# Designing a minibinder for KmtR

The target is the bacterial HTH-type transcriptional regulator KmtR.

Target sequence: MLNAQGERMAEKKGKNENKLDNRRVDSKDRERPELKKEPLSKEALELVAARFRALGEASRLELLQHLMQGEKSVQELCQLTGSSQANISKHLSLLADQGILARRKQGLFVFYSIADQSIYTLCDTVCGALENRFAIVQKHFSHSPSER

Starting minibinder sequence: MPIYSSPEEFLEAASKMLEENPEEIIEEVKNASPSEKKYVKDVLEEVGVGPDHPNYELYLAAKQ

This is the structural model for those sequences.
Amino acid sequence: MLNAQGERMAEKKGKNENKLDNRRVDSKDRERPELKKEPLSKEALELVAARFRALGEASRLELLQHLMQGEKSVQELCQLTGSSQANISKHLSLLADQGILARRKQGLFVFYSIADQSIYTLCDTVCGALENRFAIVQKHFSHSPSER
Amino acid sequence: MPIYSSPEEFLEAASKMLEENPEEIIEEVKNASPSEKKYVKDVLEEVGVGPDHPNYELYLAAKQ
Repeated sequence: MLNAQGERMAEKKGKNENKLDNRRVDSKDRERPELKKEPLSKEALELVAARFRALGEASRLELLQHLMQGEKSVQELCQLTGSSQANISKHLSLLADQGILARRKQGLFVFYSIADQSIYTLCDTVCGALENRFAIVQKHFSHSPSER
Repeated sequence: MPIYSSPEEFLEAASKMLEENPEEIIEEVKNASPSEKKYVKDVLEEVGVGPDHPNYELYLAAKQ
């Protein structure tokens, strides 16, 4: 197991020559190397692409929107969306296969919840960007009859 | 991976659970959400569960 630094133990920190002010800040929060990432492998890119394909359906996004409010049964999701159990179950399975949802069976009912918390941040980012773009377009094409 | 692909499949699963642990399953339905109760009620009506059926107590629990 390698740490995030990936540092070989052969490299020593013998910088004796560098200067008179040799004070170091031992804060673990200063400069974080994990902000830079290596390029993904082809296999990793395929996994990322599969996740985006799972998210690329409006009906599945509607399910996620409801599940952001908390765990819900399949029957609750059918009621909220007006969709059939068969269609809902298919979409939920696709999302669970990608690790986006967790499935819990209890007796006669099956429940789903958000398993990947990054979904909340992704939705906020994408929706915020679209709202900003939509507001800009509305301003360019709006016409008031009394002011024109 | 549907939960139950038909009302008959639901009835078969419910009957097995009633044979194994009837009090637990009845309590689950009594405490279920309105949507879950409606689902159970509608399925059992569709397959024709009446007062003489072993699953009738489950139907009554869904109506509470």

Every structure and effect described here rests on computer prediction rather than measurement.

## Design 1

What happens when the binder changes E to I at position 28 and L to M at position 58?

Prediction: It is predicted to bind more weakly than the starting design, which remains the incumbent. Binder E28, in helix 2, hydrogen-bonds to the backbone of target L108, which binder L58 only grazes. Isoleucine's side chain cannot make that bond, a plausible cost, though the variant has no reliable placement.

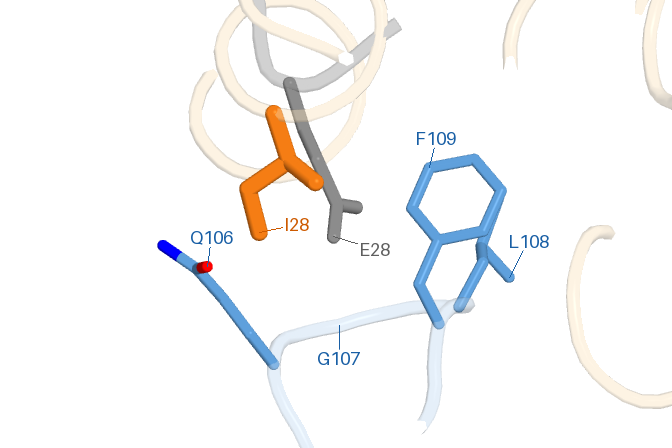
E to I at position 28, with the old side chain gray, the new one orange and target Q106, G107, L108 and F109 blue. Dashes in these pictures mark polar contacts in a single prediction; the text follows the consensus of the predictions, so the two can differ.

## Design 2

How about E to K at position 28 with A to L at position 32?

Prediction: The pair is computed to be strongly unfavorable. Binder E28 and A32 both rest against target F109. The new contacts are uncertain, but reversing a charge and adding bulk beside one ring may disrupt the fit.

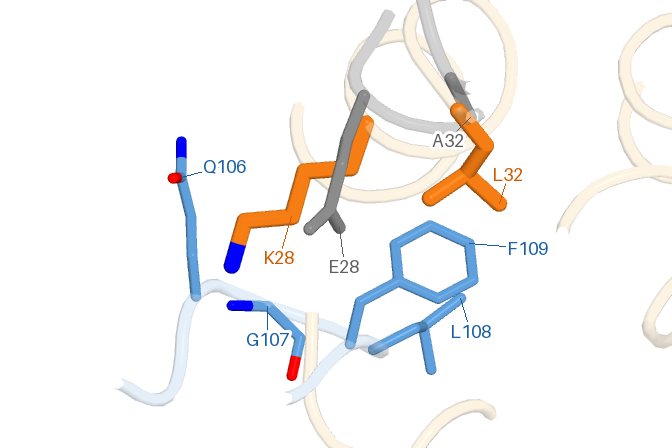
E to K at position 28 and A to L at position 32, overlaid on the incumbent's pose beside target Q106 to F109.

## Design 3

What follows from I to K at position 3 and M to A at position 17?

Prediction: These changes are predicted to weaken binding. Binder I3 has little contact, while M17, in helix 1, lies against target G107 and L108. Alanine may be too short to cover that loop, but no dependable structure emerges, and either change could be responsible.

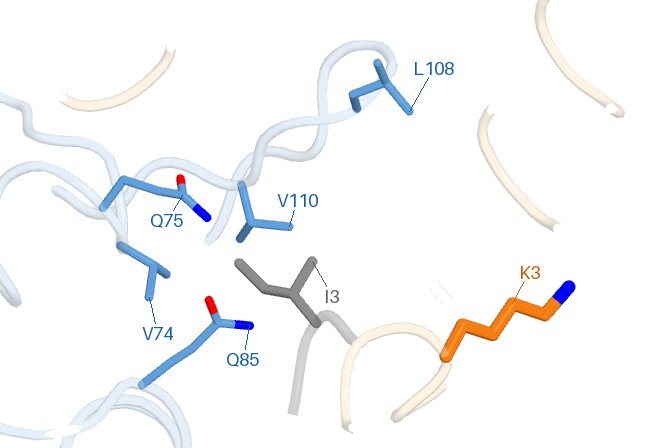
I to K at position 3, overlaid on the incumbent's pose near target V74, Q75, Q85 and V110.

## Design 4

How does the binder fare with E to Q at position 36 and Y to L at position 39?

Prediction: It is predicted to bind more weakly. In binder helix 3, E36 hydrogen-bonds to target S73 near the like-charged target E76, and Y39 meets target Q75 and Q85. The variant's placement is unclear; losing the tyrosine's reach may outweigh any relief of charge repulsion.

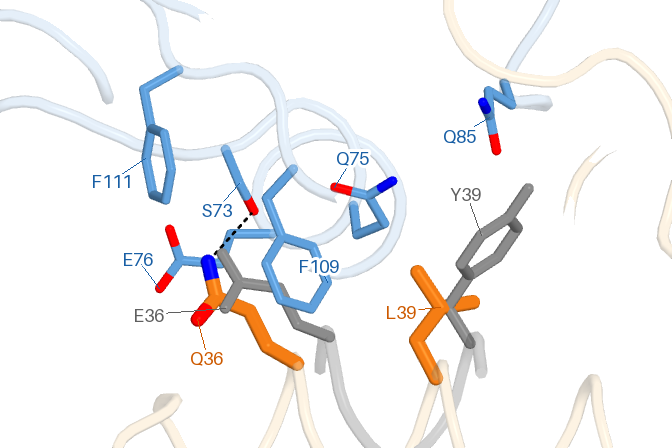
E to Q at position 36 and Y to L at position 39, with target S73, Q75, E76 and Q85.

## Design 5

What is the effect of M to S at position 1 and M to V at position 17?

Prediction: The pair is predicted to be tolerated, with about the same binding, so the incumbent stays. Binder residue 1 only brushes target R103 either way. Binder V17 loses target G107 but keeps L108, suggesting that the leucine is the more important partner.

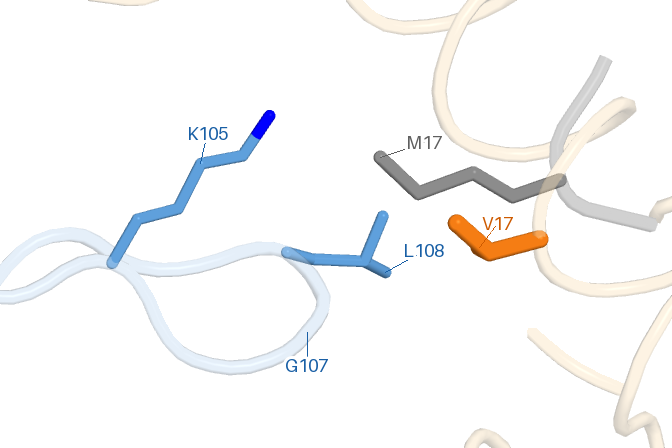
M to V at position 17, beside target K105, G107 and L108.

## Design 6

What about M to E at position 1 and I to E at position 3?

Prediction: This design is predicted to bind more tightly and becomes the incumbent. Where I3 hardly engaged, binder E3 hydrogen-bonds to target Q75 and sits against target V110. Binder E1 stays peripheral, while binder Y4 and Y39 lose their contacts with target Q85. The new polar contact is a likely contributor, although neither change is tested alone.

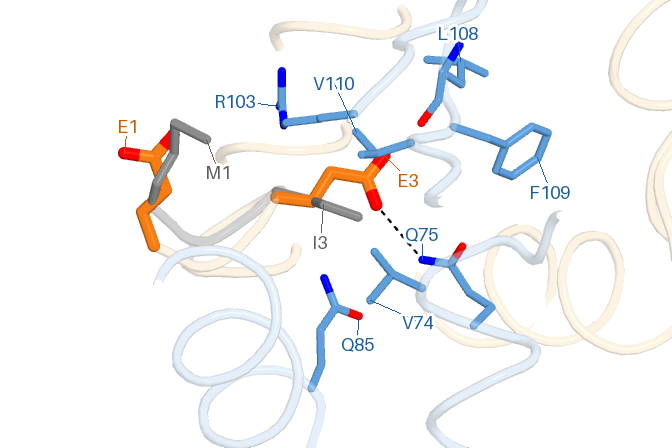
I to E at position 3 and M to E at position 1, with target Q75, Q85, R103 and V110.

## Design 7

What do E to K at position 3 and I to V at position 25 do?

Prediction: They are predicted to be severely damaging, leaving no trustworthy placement. Lysine cannot accept a hydrogen bond from target Q75 as binder E3 can, and valine shortens binder I25, which touches target L108. Both losses may matter.

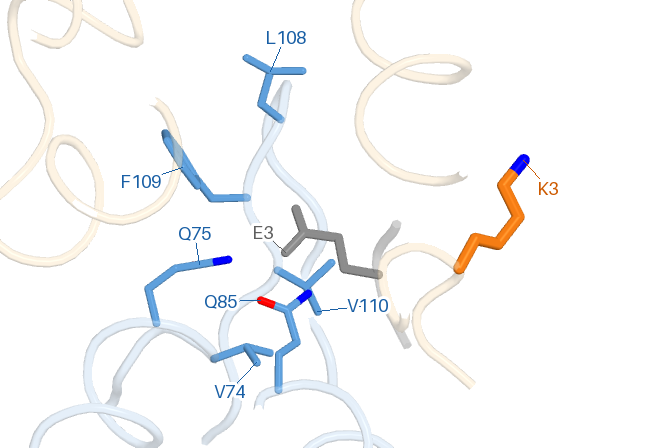
E to K at position 3, near target V74, Q75, Q85 and V110.

## Design 8

How do E to W at position 1 and M to I at position 17 compare with the incumbent?

Prediction: They are computed to be unfavorable. Binder E1 only skims target S89 and S93, while binder M17 covers target G107 and L108. The variant's contacts are unresolved. Since a branched valine was tolerated at position 17, the old contacts offer no clear explanation.

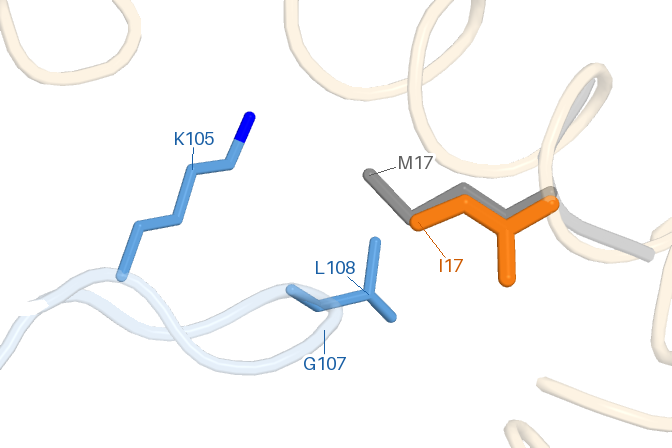
M to I at position 17, beside target K105, G107 and L108.

## Design 9

What comes of S to R at position 33 and E to Y at position 36?

Prediction: The design is predicted to bind far more weakly. Binder S33 touches target E76, so arginine might seem a natural partner, yet no convincing complex forms. Tyrosine may forfeit binder E36's hydrogen bond to target S73, or the two large side chains may crowd the site.

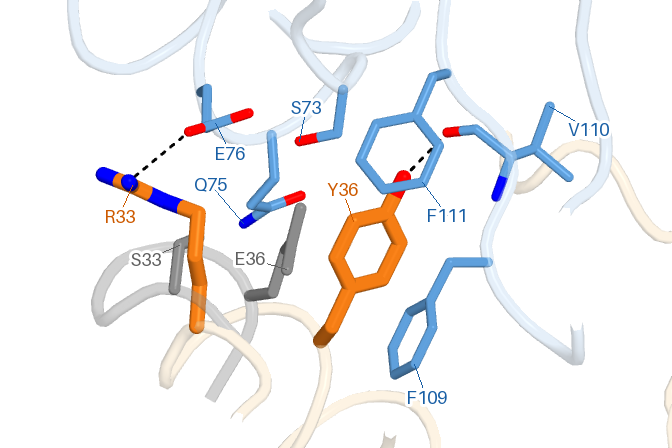
E to Y at position 36 and S to R at position 33, with target S73, E76 and F109.

## Design 10

What if E to K at position 3 comes with I to L at position 25?

Prediction: This is predicted to weaken binding greatly, and the binding geometry is uncertain. Leucine preserves the size of binder I25, a neighbor of target L108. Suspicion therefore falls on the lysine shared with design 7, though leucine's different shape could also matter.

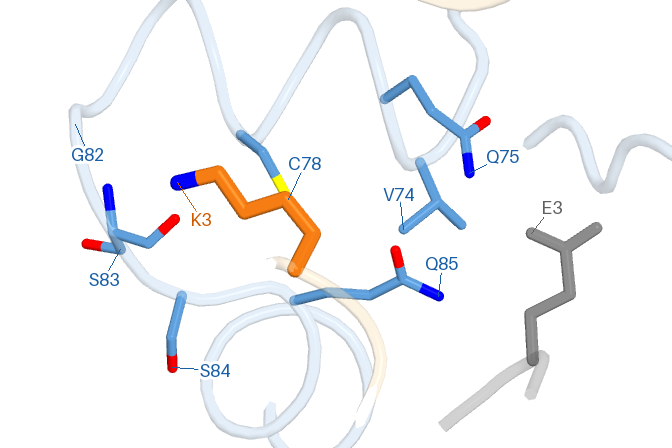
E to K at position 3, overlaid on the incumbent's pose near target V74, Q75, C78 and Q85.

## Design 11

How does binding respond to Y to F at position 4 and E to I at position 28?

Prediction: The pair is computed to be highly unfavorable. In the incumbent, binder Y4 and E28 both hydrogen-bond to the backbone of target L108. Neither replacement side chain can, which may explain why the variant finds no well-defined position.

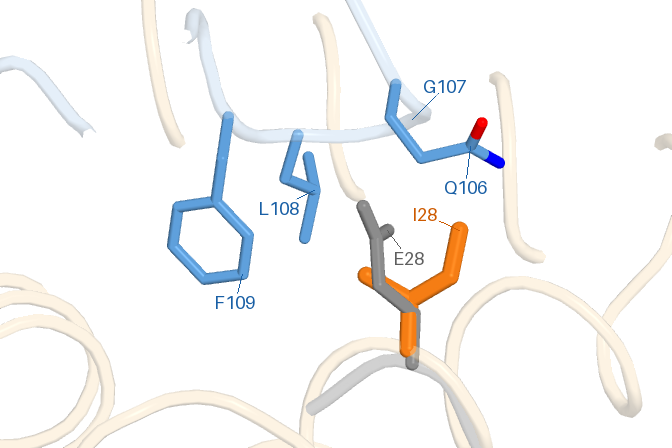
E to I at position 28, overlaid on the incumbent's pose beside target Q106 to F109.

## Design 12

What results from M to L at position 17 and S to A at position 35?

Prediction: The changes are predicted to be advantageous, and both join the incumbent. Binder L17 keeps methionine's contacts with target G107 and L108. Binder A35 retains target Q75 and E76 and adds Q79. Alanine also favors helices more than serine does, so it may steady helix 3, but the credit cannot be divided.

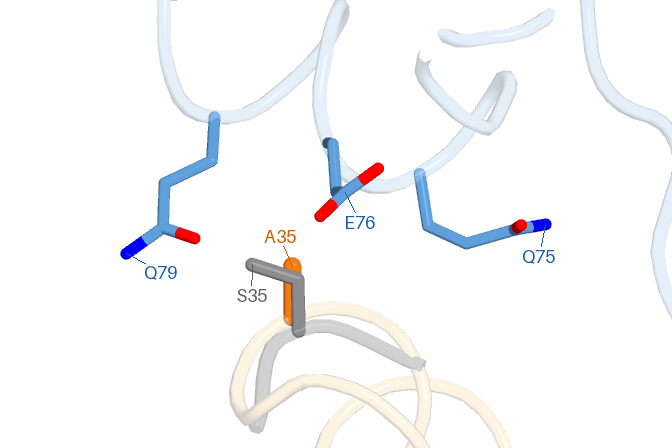
S to A at position 35, with target Q75, E76 and Q79.

## Design 13

What happens with E to M at position 1 and E to H at position 28?

Prediction: The design is predicted to bind much more weakly. Binder H28 hydrogen-bonds to the backbone of target Q106 instead of L108 and loses target G107. Binder M1 meets target R103, and binder A14 replaces L58 against target L108. The new contacts apparently cannot make up for the lost backbone bond.

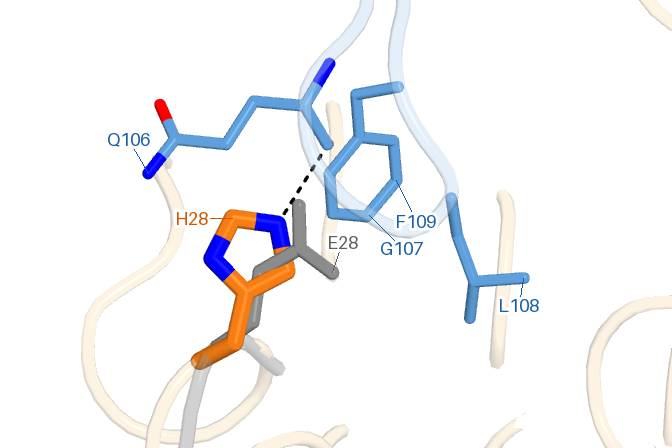
E to H at position 28, beside target Q106 to F109.

## Design 14

How about A to W at position 14 with E to Y at position 28?

Prediction: The combination is predicted to be very damaging. Binder A14 lies just within reach of target L108, whose backbone binder E28 engages. Two large rings may overcrowd this loop, although the variant cannot be placed well enough to tell.

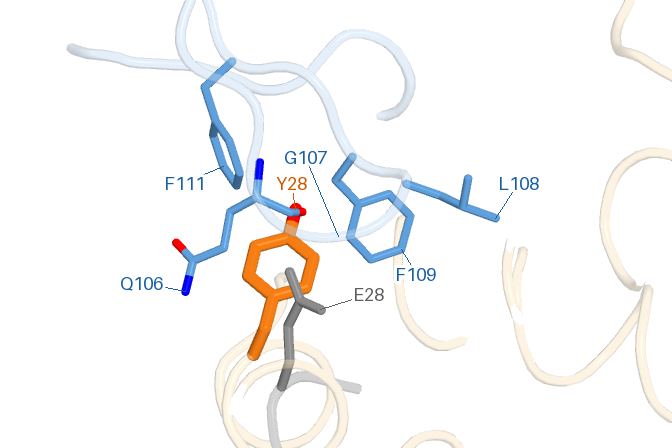
E to Y at position 28, with target Q106 to F109 and F111.

## Design 15

Where do E to N at position 1 and E to W at position 28 lead?

Prediction: They are predicted to weaken binding sharply, with no settled arrangement. Binder E1 makes little contact, so the likelier cause is tryptophan fitting poorly where binder E28 meets target G107, L108 and F109.

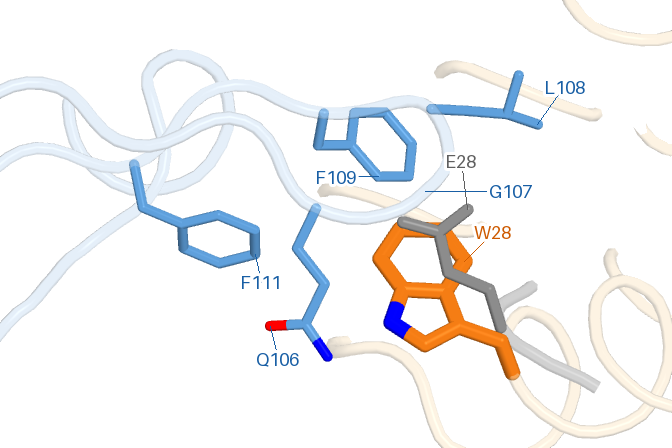
E to W at position 28, with target Q106 to F109 and F111.

## Design 16

What is expected from E to R at position 28 and S to N at position 33?

Prediction: The pair is computed to be strongly unfavorable, and its contacts are uncertain. Arginine's side chain cannot accept a hydrogen bond, binder E28's probable role at the backbone of target L108. Asparagine may also disturb binder S33's contact with target E76.

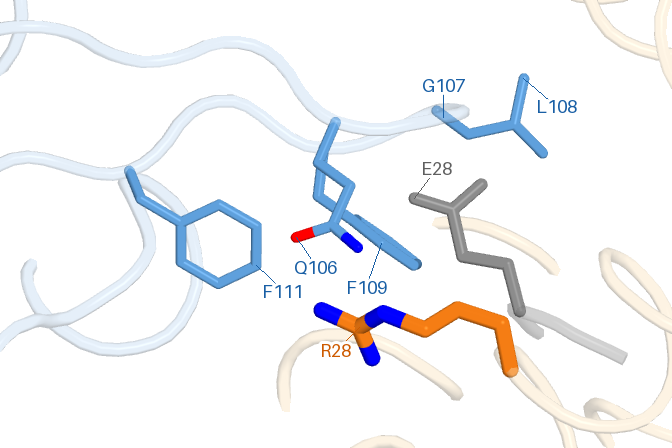
E to R at position 28, with target Q106 to F109 and F111.

## Design 17

How does the binder do with E to K at position 3 and E to F at position 28?

Prediction: It is predicted to bind far more weakly, without a reliable placement. In this incumbent, binder E3 forms salt bridges with target R103 and K105, which would probably repel lysine. Phenylalanine also removes the side-chain hydrogen bond to target L108.

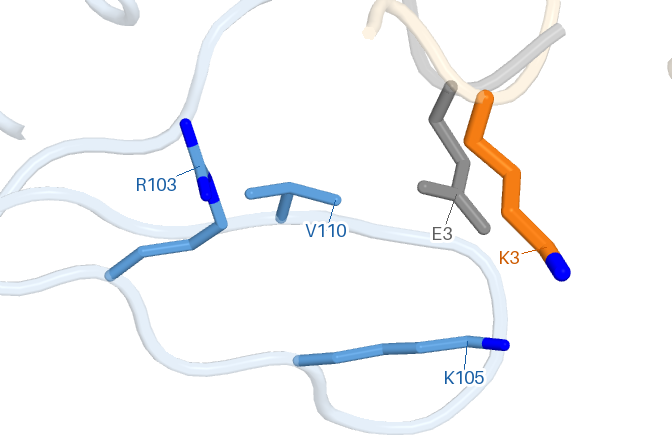
E to K at position 3, with target R103, K105 and V110.

## Design 18

What follows from P to G at position 2 and E to Q at position 28?

Prediction: The pair is predicted to strengthen binding and is carried forward. Binder Q28 keeps the bond to target L108's backbone and adds one to Q106's, consistent with an amide that both accepts and donates. Binder G2, like the proline, makes little contact, but its flexibility may allow the backbone hydrogen bonds gained between binder E1 and target R103, and binder Y4 and target Q85. Either change could drive the gain.

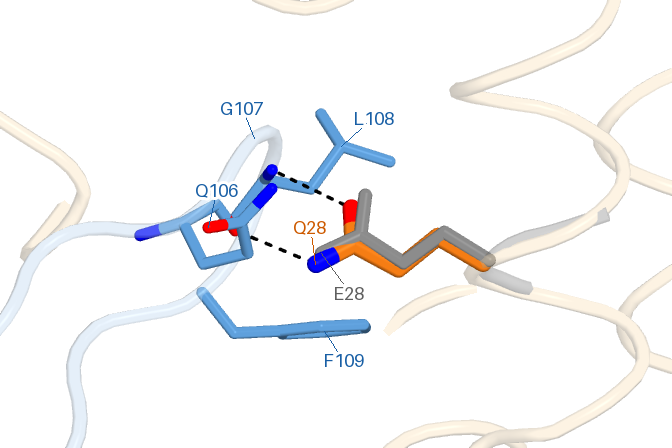
E to Q at position 28, beside target Q106 to F109.

## What does KmtR want from a binder?

Design 18 is the best overall and is predicted to bind far more tightly than the start. It carries E1, G2, E3, L17, Q28 and A35.

Final sequence: EGEYSSPEEFLEAASKLLEENPEEIIEQVKNASPAEKKYVKDVLEEVGVGPDHPNYELYLAAKQ

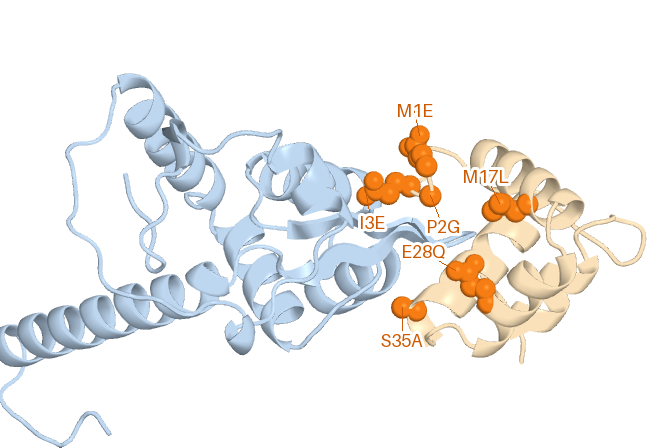
The whole final complex, with the target pale blue, the binder pale orange and side chains that differ from the start as orange spheres.

The predictions favor a hydrophobic cradle for the target's G107 to F109 segment. Binder F10, L17, I25 and L58 surround target L108, while binder A32 and V40 meet target F109. Polar side chains secure the exposed target backbone: tyrosine at binder position 4, and glutamine or glutamate at 28. Every design with a hydrophobic, aromatic or basic residue at 28 is computed to be unfavorable, though each carries a second change.

At binder position 3 the predictions favor glutamate, which ends up forming a salt bridge with target R103 and hydrogen bonds with target S89 and Y112, perhaps helped by the neighboring glycine. Along binder helix 3 they favor a small A35 against target Q75, E76 and Q79, with E36 retained for target S73 and Y39 for target Q75. They argue against lysine at position 3 and, less directly, against added bulk at positions 14, 32, 33 and 36.